# Editing a minibinder against XRCC4

Our target was the DNA repair protein XRCC4 from Notothenioidei, possibly just one domain of it.

Target sequence: MHVSVREVCIPSEPDSAYFLRVAWKGRGLESGFQLLLTDGQDAWKGDVSEASVCAEAEELEMQMERYVQDLHQALTDTTSSFSFNLTPSPPKHTSTLTLAYEKVQKDISFRLGSADLKADPDPAEALRELLTHSLQRGNHLKEENQNLKEENLKMRGEHRRISAE

Starting binder: GRFRRELKREIREFLEELLRSPNVSPRARRRLENLLEILDDEDSDFTYRQWKYIFERFARDYGDNEDFQRFYRYIFRDQ

Folding the sequences together gives this model.
């Protein structure tokens, strides 16, 4: 299970912070993925199936590999070249909403896709899960950093030994 | 391919015609110029459907002009 969490800006609600969690199995998003959107008080969840990913790429007449690359950048990368919209906005007391994601180039928005999300009946539990995964990812990054530091020190030791010979 | 080059030529002619129109707002004019820049980018490889969605949004947000709507329907005739 791969998990990514990012902040998203919703232009119709610039004063509200939104966070998007994307979870997928396998190599990439082409196999489908799960979404959780939260503003810190409420949470909404949805699933995008492999069939839905394929159908959207076909509707756009895009090669699947290119579509998935753009989709991955939009949902997991924090660059400013993508935008998000909610319908309705604001999503107060709504049981469903649609999250739309678009590629932005030179102030022009290109459709990538959308997902229907349903209000989570237990947003506190959803938030705890999001925080737990974020902490686990942070711990894994700390471990990877330490392993790379140890490997680097090992390489310096080998370099010094070889050079002294 | 050949279809994409033919589509790009038609879109360019459409955008250039719109830019000559006095009825285009300053914001719409800037967006049309941005579209021409995207069209001229050799690395840009947008599909017919992607271009159709771009112009559908532009028509809804900025295209109250009858000439724009007429050109849009001509280029993006859907069967």
């Amino acid at each position: 299970m791969h998990v990514s969490v990012r902040e998203v800006c919703i232009p119709s609600e610039p004063d509200s912070a939104y966070f998007l969690r994307v979870a997928w199995k396998g190599r990439g998003l082409e196999s489908g993925f799960q979404l959780l959107l939260t503003d810190g008080q409420d949470a909404w969840k949805g699933d995008v199936s492999e069939a839905s990913v394929c159908a959207e790429a076909e509707e756009l007449e895009m090669q699947m590999e290119r579509y998935v690359q753009d989709l991955h950048q939009a949902l997991t990368d924090t660059t400013s070249s993508f935008s998000f919209n909610l319908t309705p906005s604001p999503p107060k007391h709504t049981s469903t909403l649609t999250l739309a994601y678009e590629k932005v180039q030179k102030d022009i928005s290109f459709r990538l896709g959308s997902a229907d999300l349903k209000a989570d009946p237990d947003p506190a539990e959803a938030l705890r899960e999001l925080l737990t995964h974020s902490l686990q990812r942070g711990n894994h990054l700390k471990e990877e950093n330490q392993n790379l530091k140890e490997e680097n020190l090992k390489m310096r030791g080998e370099h010094r030994r070889i050079s002294a010979e | 391919g050949r279809f994409r080059r033919e589509l790009k030529r038609e879109i360019r002619e459409f955008l250039e015609e719109l830019l000559r129109s006095p009825n285009v707002s300053p914001r719409a004019r800037r967006r049309l110029e941005n579209l021409l820049e995207i069209l001229d980018d050799e690395d840009s490889d947008f599909t017919y459907r992607q271009w159709k969605y771009i112009f559908e949004r532009f028509a809804r947000d900025y295209g109250d002009n009858e000439d724009f709507q007429r050109f849009y329907r001509y280029i993006f005739r859907d069967q």

All the structures and effects you will meet here were computed, and none was measured at the bench.

## F46→P

When F46→P was modeled, the complex with the target was stabilized. This binder loop position lay against the target's F110, and proline kept that contact. The binder's S44 gained hydrogen bonds to target R66 and Q105, while its I38 lost touch with Q105 and K106. Proline restricts the backbone, so it may have held the loop in a useful shape. This mutant became the running best.

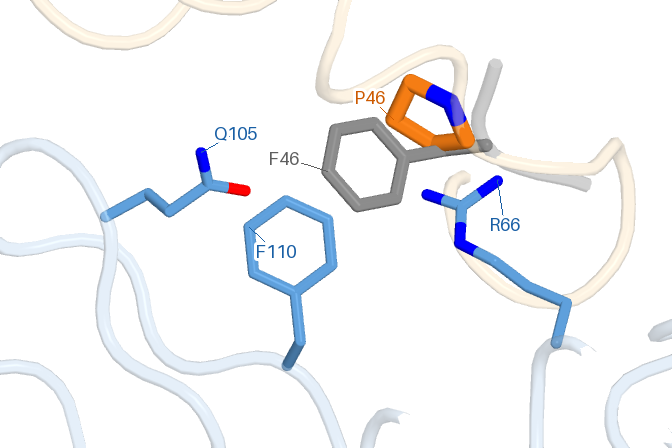
F46→P near target R66, Q105 and F110, with the old side chain in gray, the new one in orange and target residues in blue. In every panel, a dashed line is a polar contact in that particular model; some don't hold up in repeat predictions, and the text doesn't count them.

## L35→R/E37→L/D41→M/R57→M

The predicted binding outlook for this mutant was strongly negative. No reliable pose emerged, so we have only the old contacts to reason from. Binder L35 had rested on the target's I108, a greasy partner ill suited to arginine, and binder R57 had formed a salt bridge with target E102, which methionine cannot do. Either could have mattered.

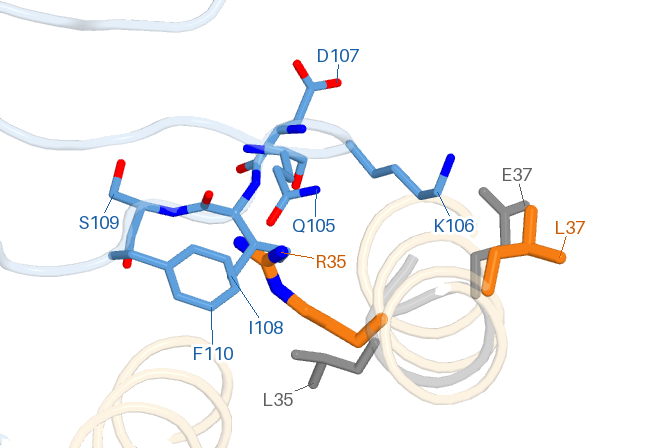
E37→L and L35→R, laid onto the earlier pose, beside target Q105 through F110.

## R49→M/Y53→T

In the prediction, R49→M/Y53→T underperformed the running best, and its placement was uncertain. In the binder's third helix, R49 had formed salt bridges with target E59 and E61, while Y53 had hydrogen-bonded to E59 and R111. Methionine has no charge and threonine has little reach, so both sets of interactions were probably weakened.

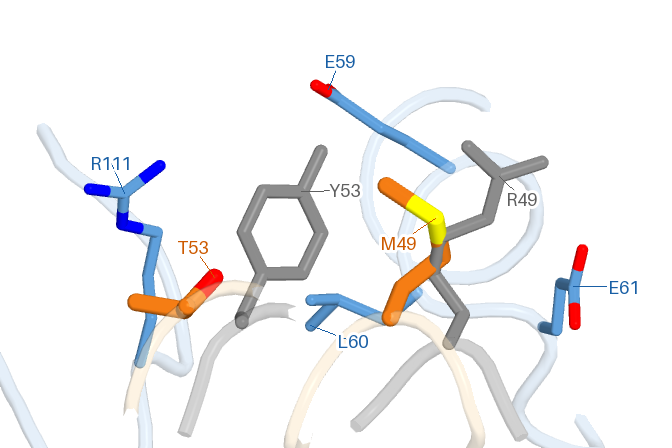
R49→M and Y53→T with target E59, L60, E61 and R111.

## N34→I/E37→K/T47→S/Y48→P

Predicted binding worsened sharply with these four edits, and the binder found no convincing position. Its N34 had hydrogen-bonded to the backbone of target K106, which an isoleucine side chain cannot do. The new lysine may also have repelled K106, and proline may have disturbed the third helix. We cannot separate these effects.

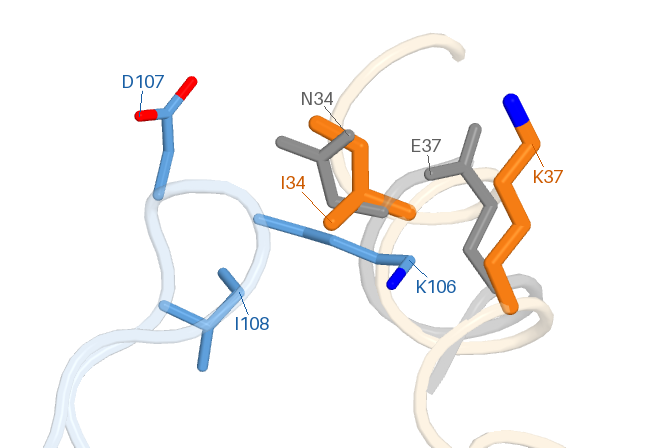
N34→I and E37→K with target K106, D107 and I108.

## L35→I/R49→K

When we modeled L35→I/R49→K, the complex was destabilized. Isoleucine still touched the target's I108. Lysine kept the salt bridge to target E59 but lost the one to E61, along with a hydrogen bond to the E59 backbone. Meanwhile, binder Y53 traded its hydrogen bonds with E59 and R111 for one with E102. Even conservative edits, then, could rearrange the neighbors.

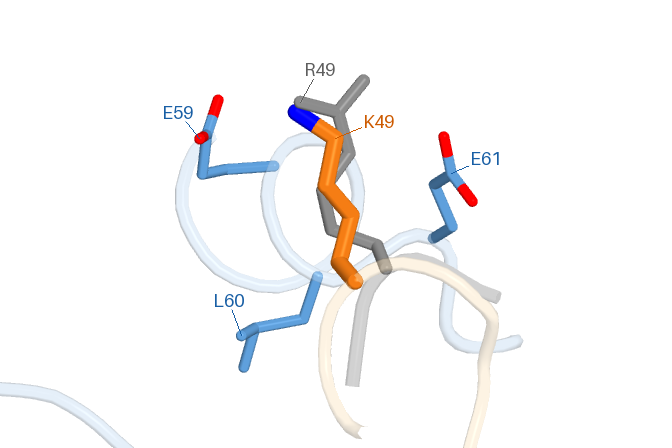
R49→K with target E59, L60 and E61.

## D43→N/Q50→Y/R57→Q

Here the computed outlook was very poor, with no trustworthy pose. Binder Q50 had sat against the target's M62, where a tyrosine ring may have been too bulky, and glutamine at 57 removed the charge that paired with target E102. Binder D43 had bonded to target R66 through its backbone, which asparagine could in principle still do.

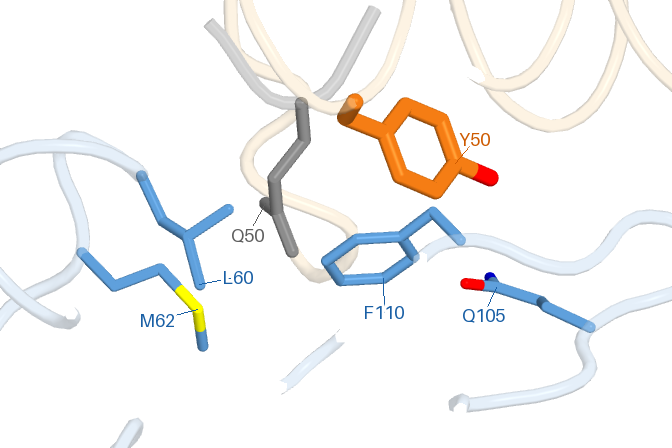
Q50→Y with target L60, M62, Q105 and F110.

## N34→K/Y53→F/I54→N/R57→N

This mutant's predicted binding fell far short of the running best, and its docking was unresolved. Binder I54 had touched the target's I108 and F110, so asparagine put a polar group at a hydrophobic spot. The other edits removed N34's amide, Y53's hydroxyl and R57's charge, all of which had engaged the target.

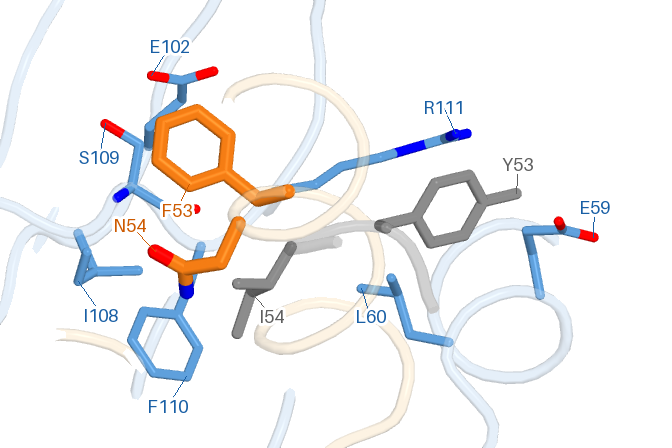
Y53→F and I54→N, overlaid on the earlier pose, with target E59, L60, E102 and I108 through R111.

## L35→M/Y48→R

With L35→M/Y48→R, predicted binding improved. Methionine lay against target I108 as leucine had, and position 48 still only grazed target E61. Binder Q50 gained a contact with target L60. Perhaps the flexible methionine fitted better, or arginine suited the acidic neighborhood, but the contacts hardly settle it. We carried both edits forward.

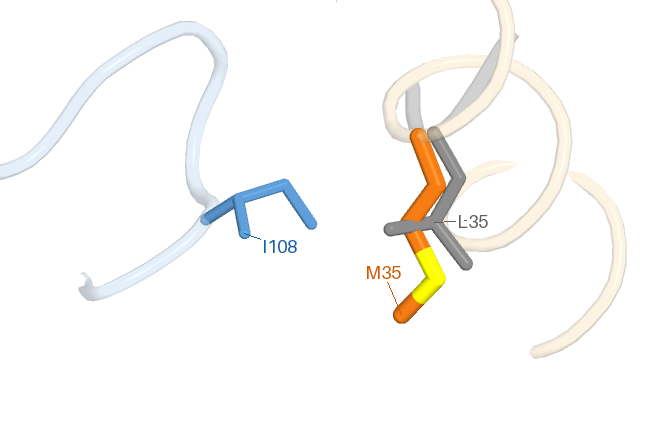
L35→M beside target I108.

## N34→Y/R57→Y

Modeling N34→Y/R57→Y left the complex greatly destabilized, without a dependable pose. Binder N34 had bonded to the backbone of target K106, and binder R57 had paired with E102 and touched S109. Large neutral rings were probably poor substitutes for a compact amide and a long positive side chain.

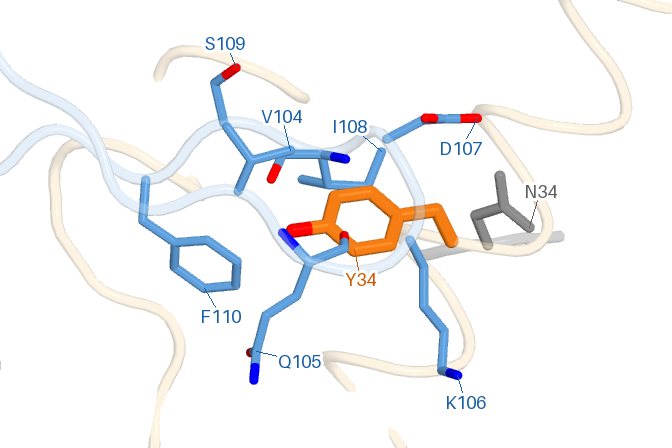
N34→Y, placed on the earlier pose, with target V104 through F110.

## R2→Y/N34→H/S44→H

The modeled outlook for this mutant was negative. Binder position 2 made no lasting target contact either way, and histidine at 34 preserved asparagine's contacts with target K106 and I108. Histidine at 44 still bonded to target Q105, but the backbone hydrogen bond to R66 disappeared, which may explain the decline.

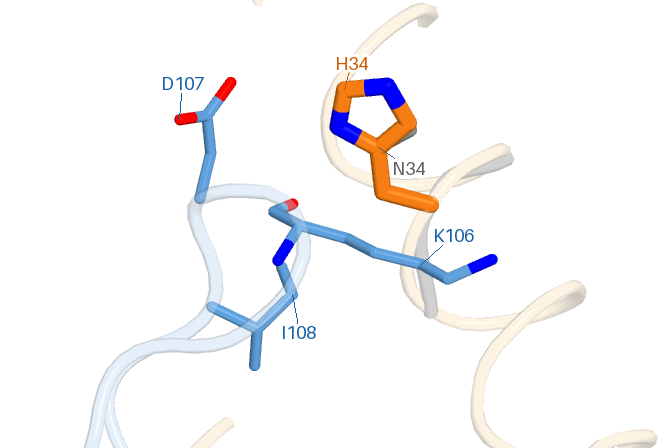
N34→H with target K106, D107 and I108.

## I38→V/S44→A/R49→A/I54→A

This mutant was predicted to outperform the running best. All four side chains shrank, yet binder V38 added target Q105 and K106 to its contacts with I108 and F110. Binder A54 kept F110, and Q50 and W51 now reached it too. Binder A44 retained the backbone bond to target R66 but lost Q105.

The salt bridges from binder positions 49 and 37 to target E59 and K106 vanished, so neither was essential. Smaller side chains may have let the helices settle around F110. All four edits stayed.

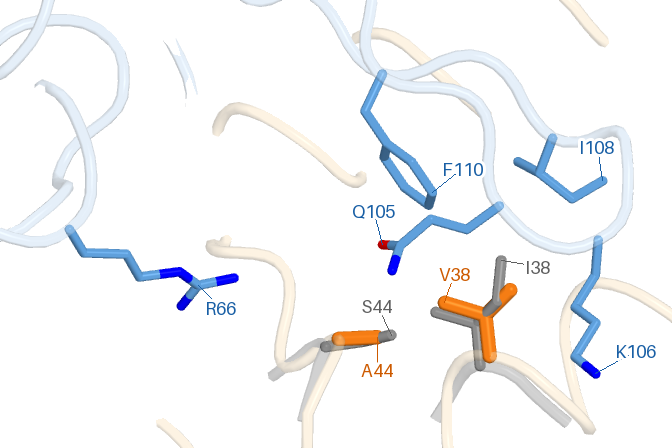
I38→V and S44→A with target R66, Q105, K106, I108 and F110.

## F3→E/I11→L/E37→A/N65→Y

Computed binding improved with these edits. Only binder position 37 met the target: glutamate had by now merely brushed K106, whereas alanine nestled against it, and binder D41 joined in. A close approach between binder R4 and target R66, both positive, also disappeared. The other edits could have acted through the fold. This mutant became the running best.

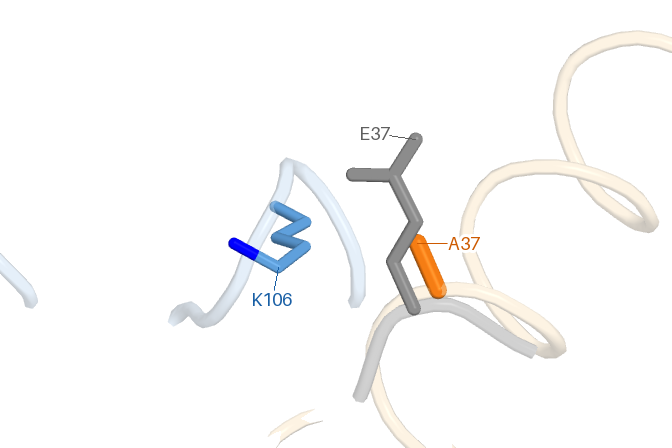
E37→A beside target K106.

## K8→L/F14→A/A49→E

When this mutant was modeled, the complex was stabilized. Binder positions 8 and 14, in the first helix, had no steady hold on the target. Glutamate at 49 kept alanine's contacts with target L60 and E61, but put a negative charge near E61, and binder T47 lost touch with that residue. These contacts do not explain the gain. We kept all three edits.

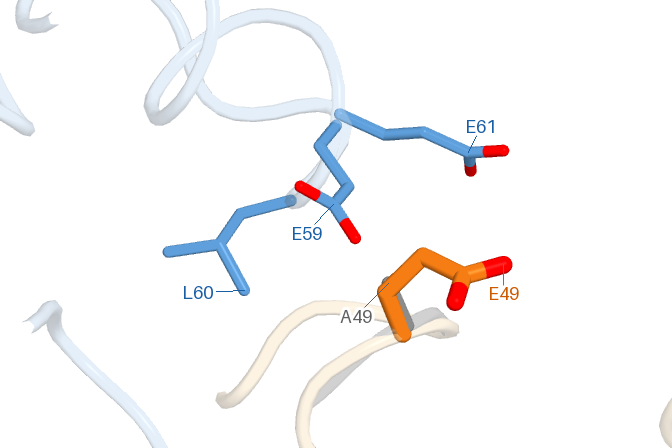
A49→E with target E59, L60 and E61.

## M35→A/D45→E

The predicted outlook for M35→A/D45→E was markedly negative, and the binder could not be placed reliably. Alanine probably left too little side chain to cover target I108. However, binder D45 had made a backbone hydrogen bond to target R66, and glutamate might have shifted that loop.

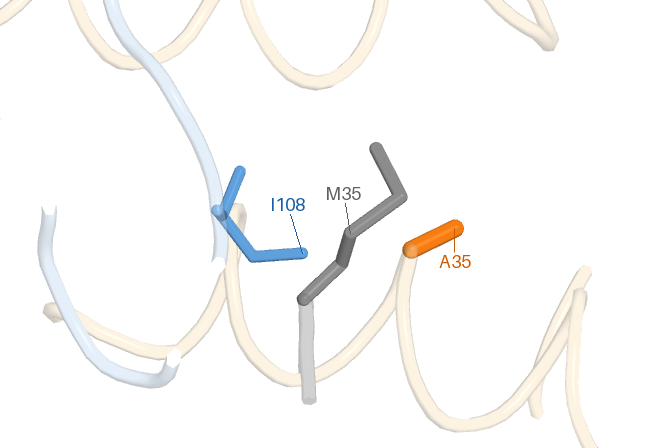
M35→A, superimposed on the earlier pose, beside target I108.

## Y53→L

Modeled binding of Y53→L underperformed the running best, and here we can assign the effect to a single edit. The binder's tyrosine had hydrogen-bonded to target E102 and lain across E102, S109, F110 and R111. Leucine touched only R111. Binder R57 also lost its hydrogen bond to S109, and a new salt bridge from binder D45 to target R66 evidently did not compensate.

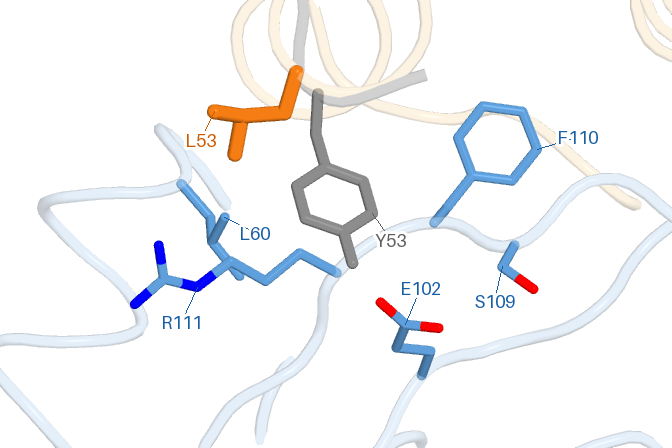
Y53→L with target L60, E102, S109, F110 and R111.

## D45→T/E49→L/Q50→M/Y53→F

Predicted binding worsened greatly with this mutant. Binder T45 lost the bond to target R66, and L49 shifted from target E61 toward E59 while keeping L60. Binder M50 still touched F110 but lacked glutamine's hydrogen bond to the R111 backbone. Phenylalanine at 53, like leucine, touched only R111, suggesting that tyrosine's hydroxyl helped seat the ring. Binder R57 again lost its bond to S109.

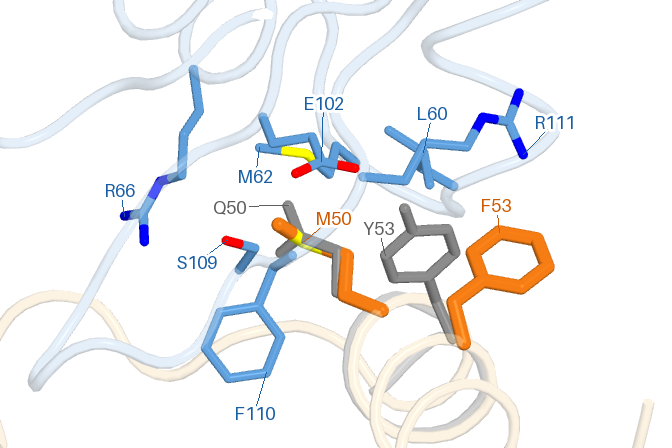
Q50→M and Y53→F with target L60, M62, R66, E102, S109, F110 and R111.

## What this target wants

The overall best design emerged from K8→L/F14→A/A49→E and included every edit kept before it. It had a confidently modeled interface and was predicted to bind far better than the start.

Final binder: GRERRELLRELREALEELLRSPNVSPRARRRLENMLAVLDDEDADPTREQWKYAFERFARDYGDYEDFQRFYRYIFRDQ

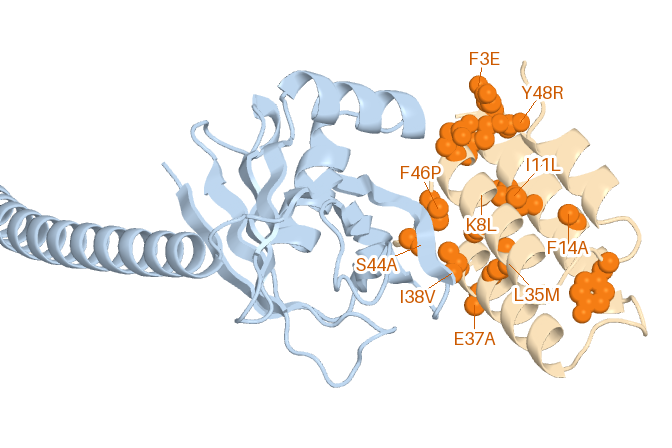
The final complex, with the target in pale blue, the binder in pale orange and side chains that differ from the start as orange spheres.

So what did the predictions favor? First, they favored close hydrophobic packing on the target's strand residues I108 and F110. Binder R31, M35 and V38 covered I108, while V38, P46, Q50, W51, Y53 and A54 surrounded F110. Proline at 46 was the one gain isolated to a single edit. Small side chains at 37, 38 and 54 suited this fit, although they arrived in groups.

Second, they favored well-placed polar groups. Binder N34, T47 and Q50 bonded to the target backbone at K106, L60 and R111. Tyrosine at 53 and arginine at 57 both engaged target E102, and the binder's loop backbone held R66. Position 49 needed no positive charge, despite its acidic neighbors.

Finally, the predictions argued against replacing Y53, which hurt even on its own. They also disfavored every mutant that changed N34, D45, Q50 or R57, put arginine, isoleucine or alanine at 35, or put asparagine at 54, though those warnings all rest on combined edits.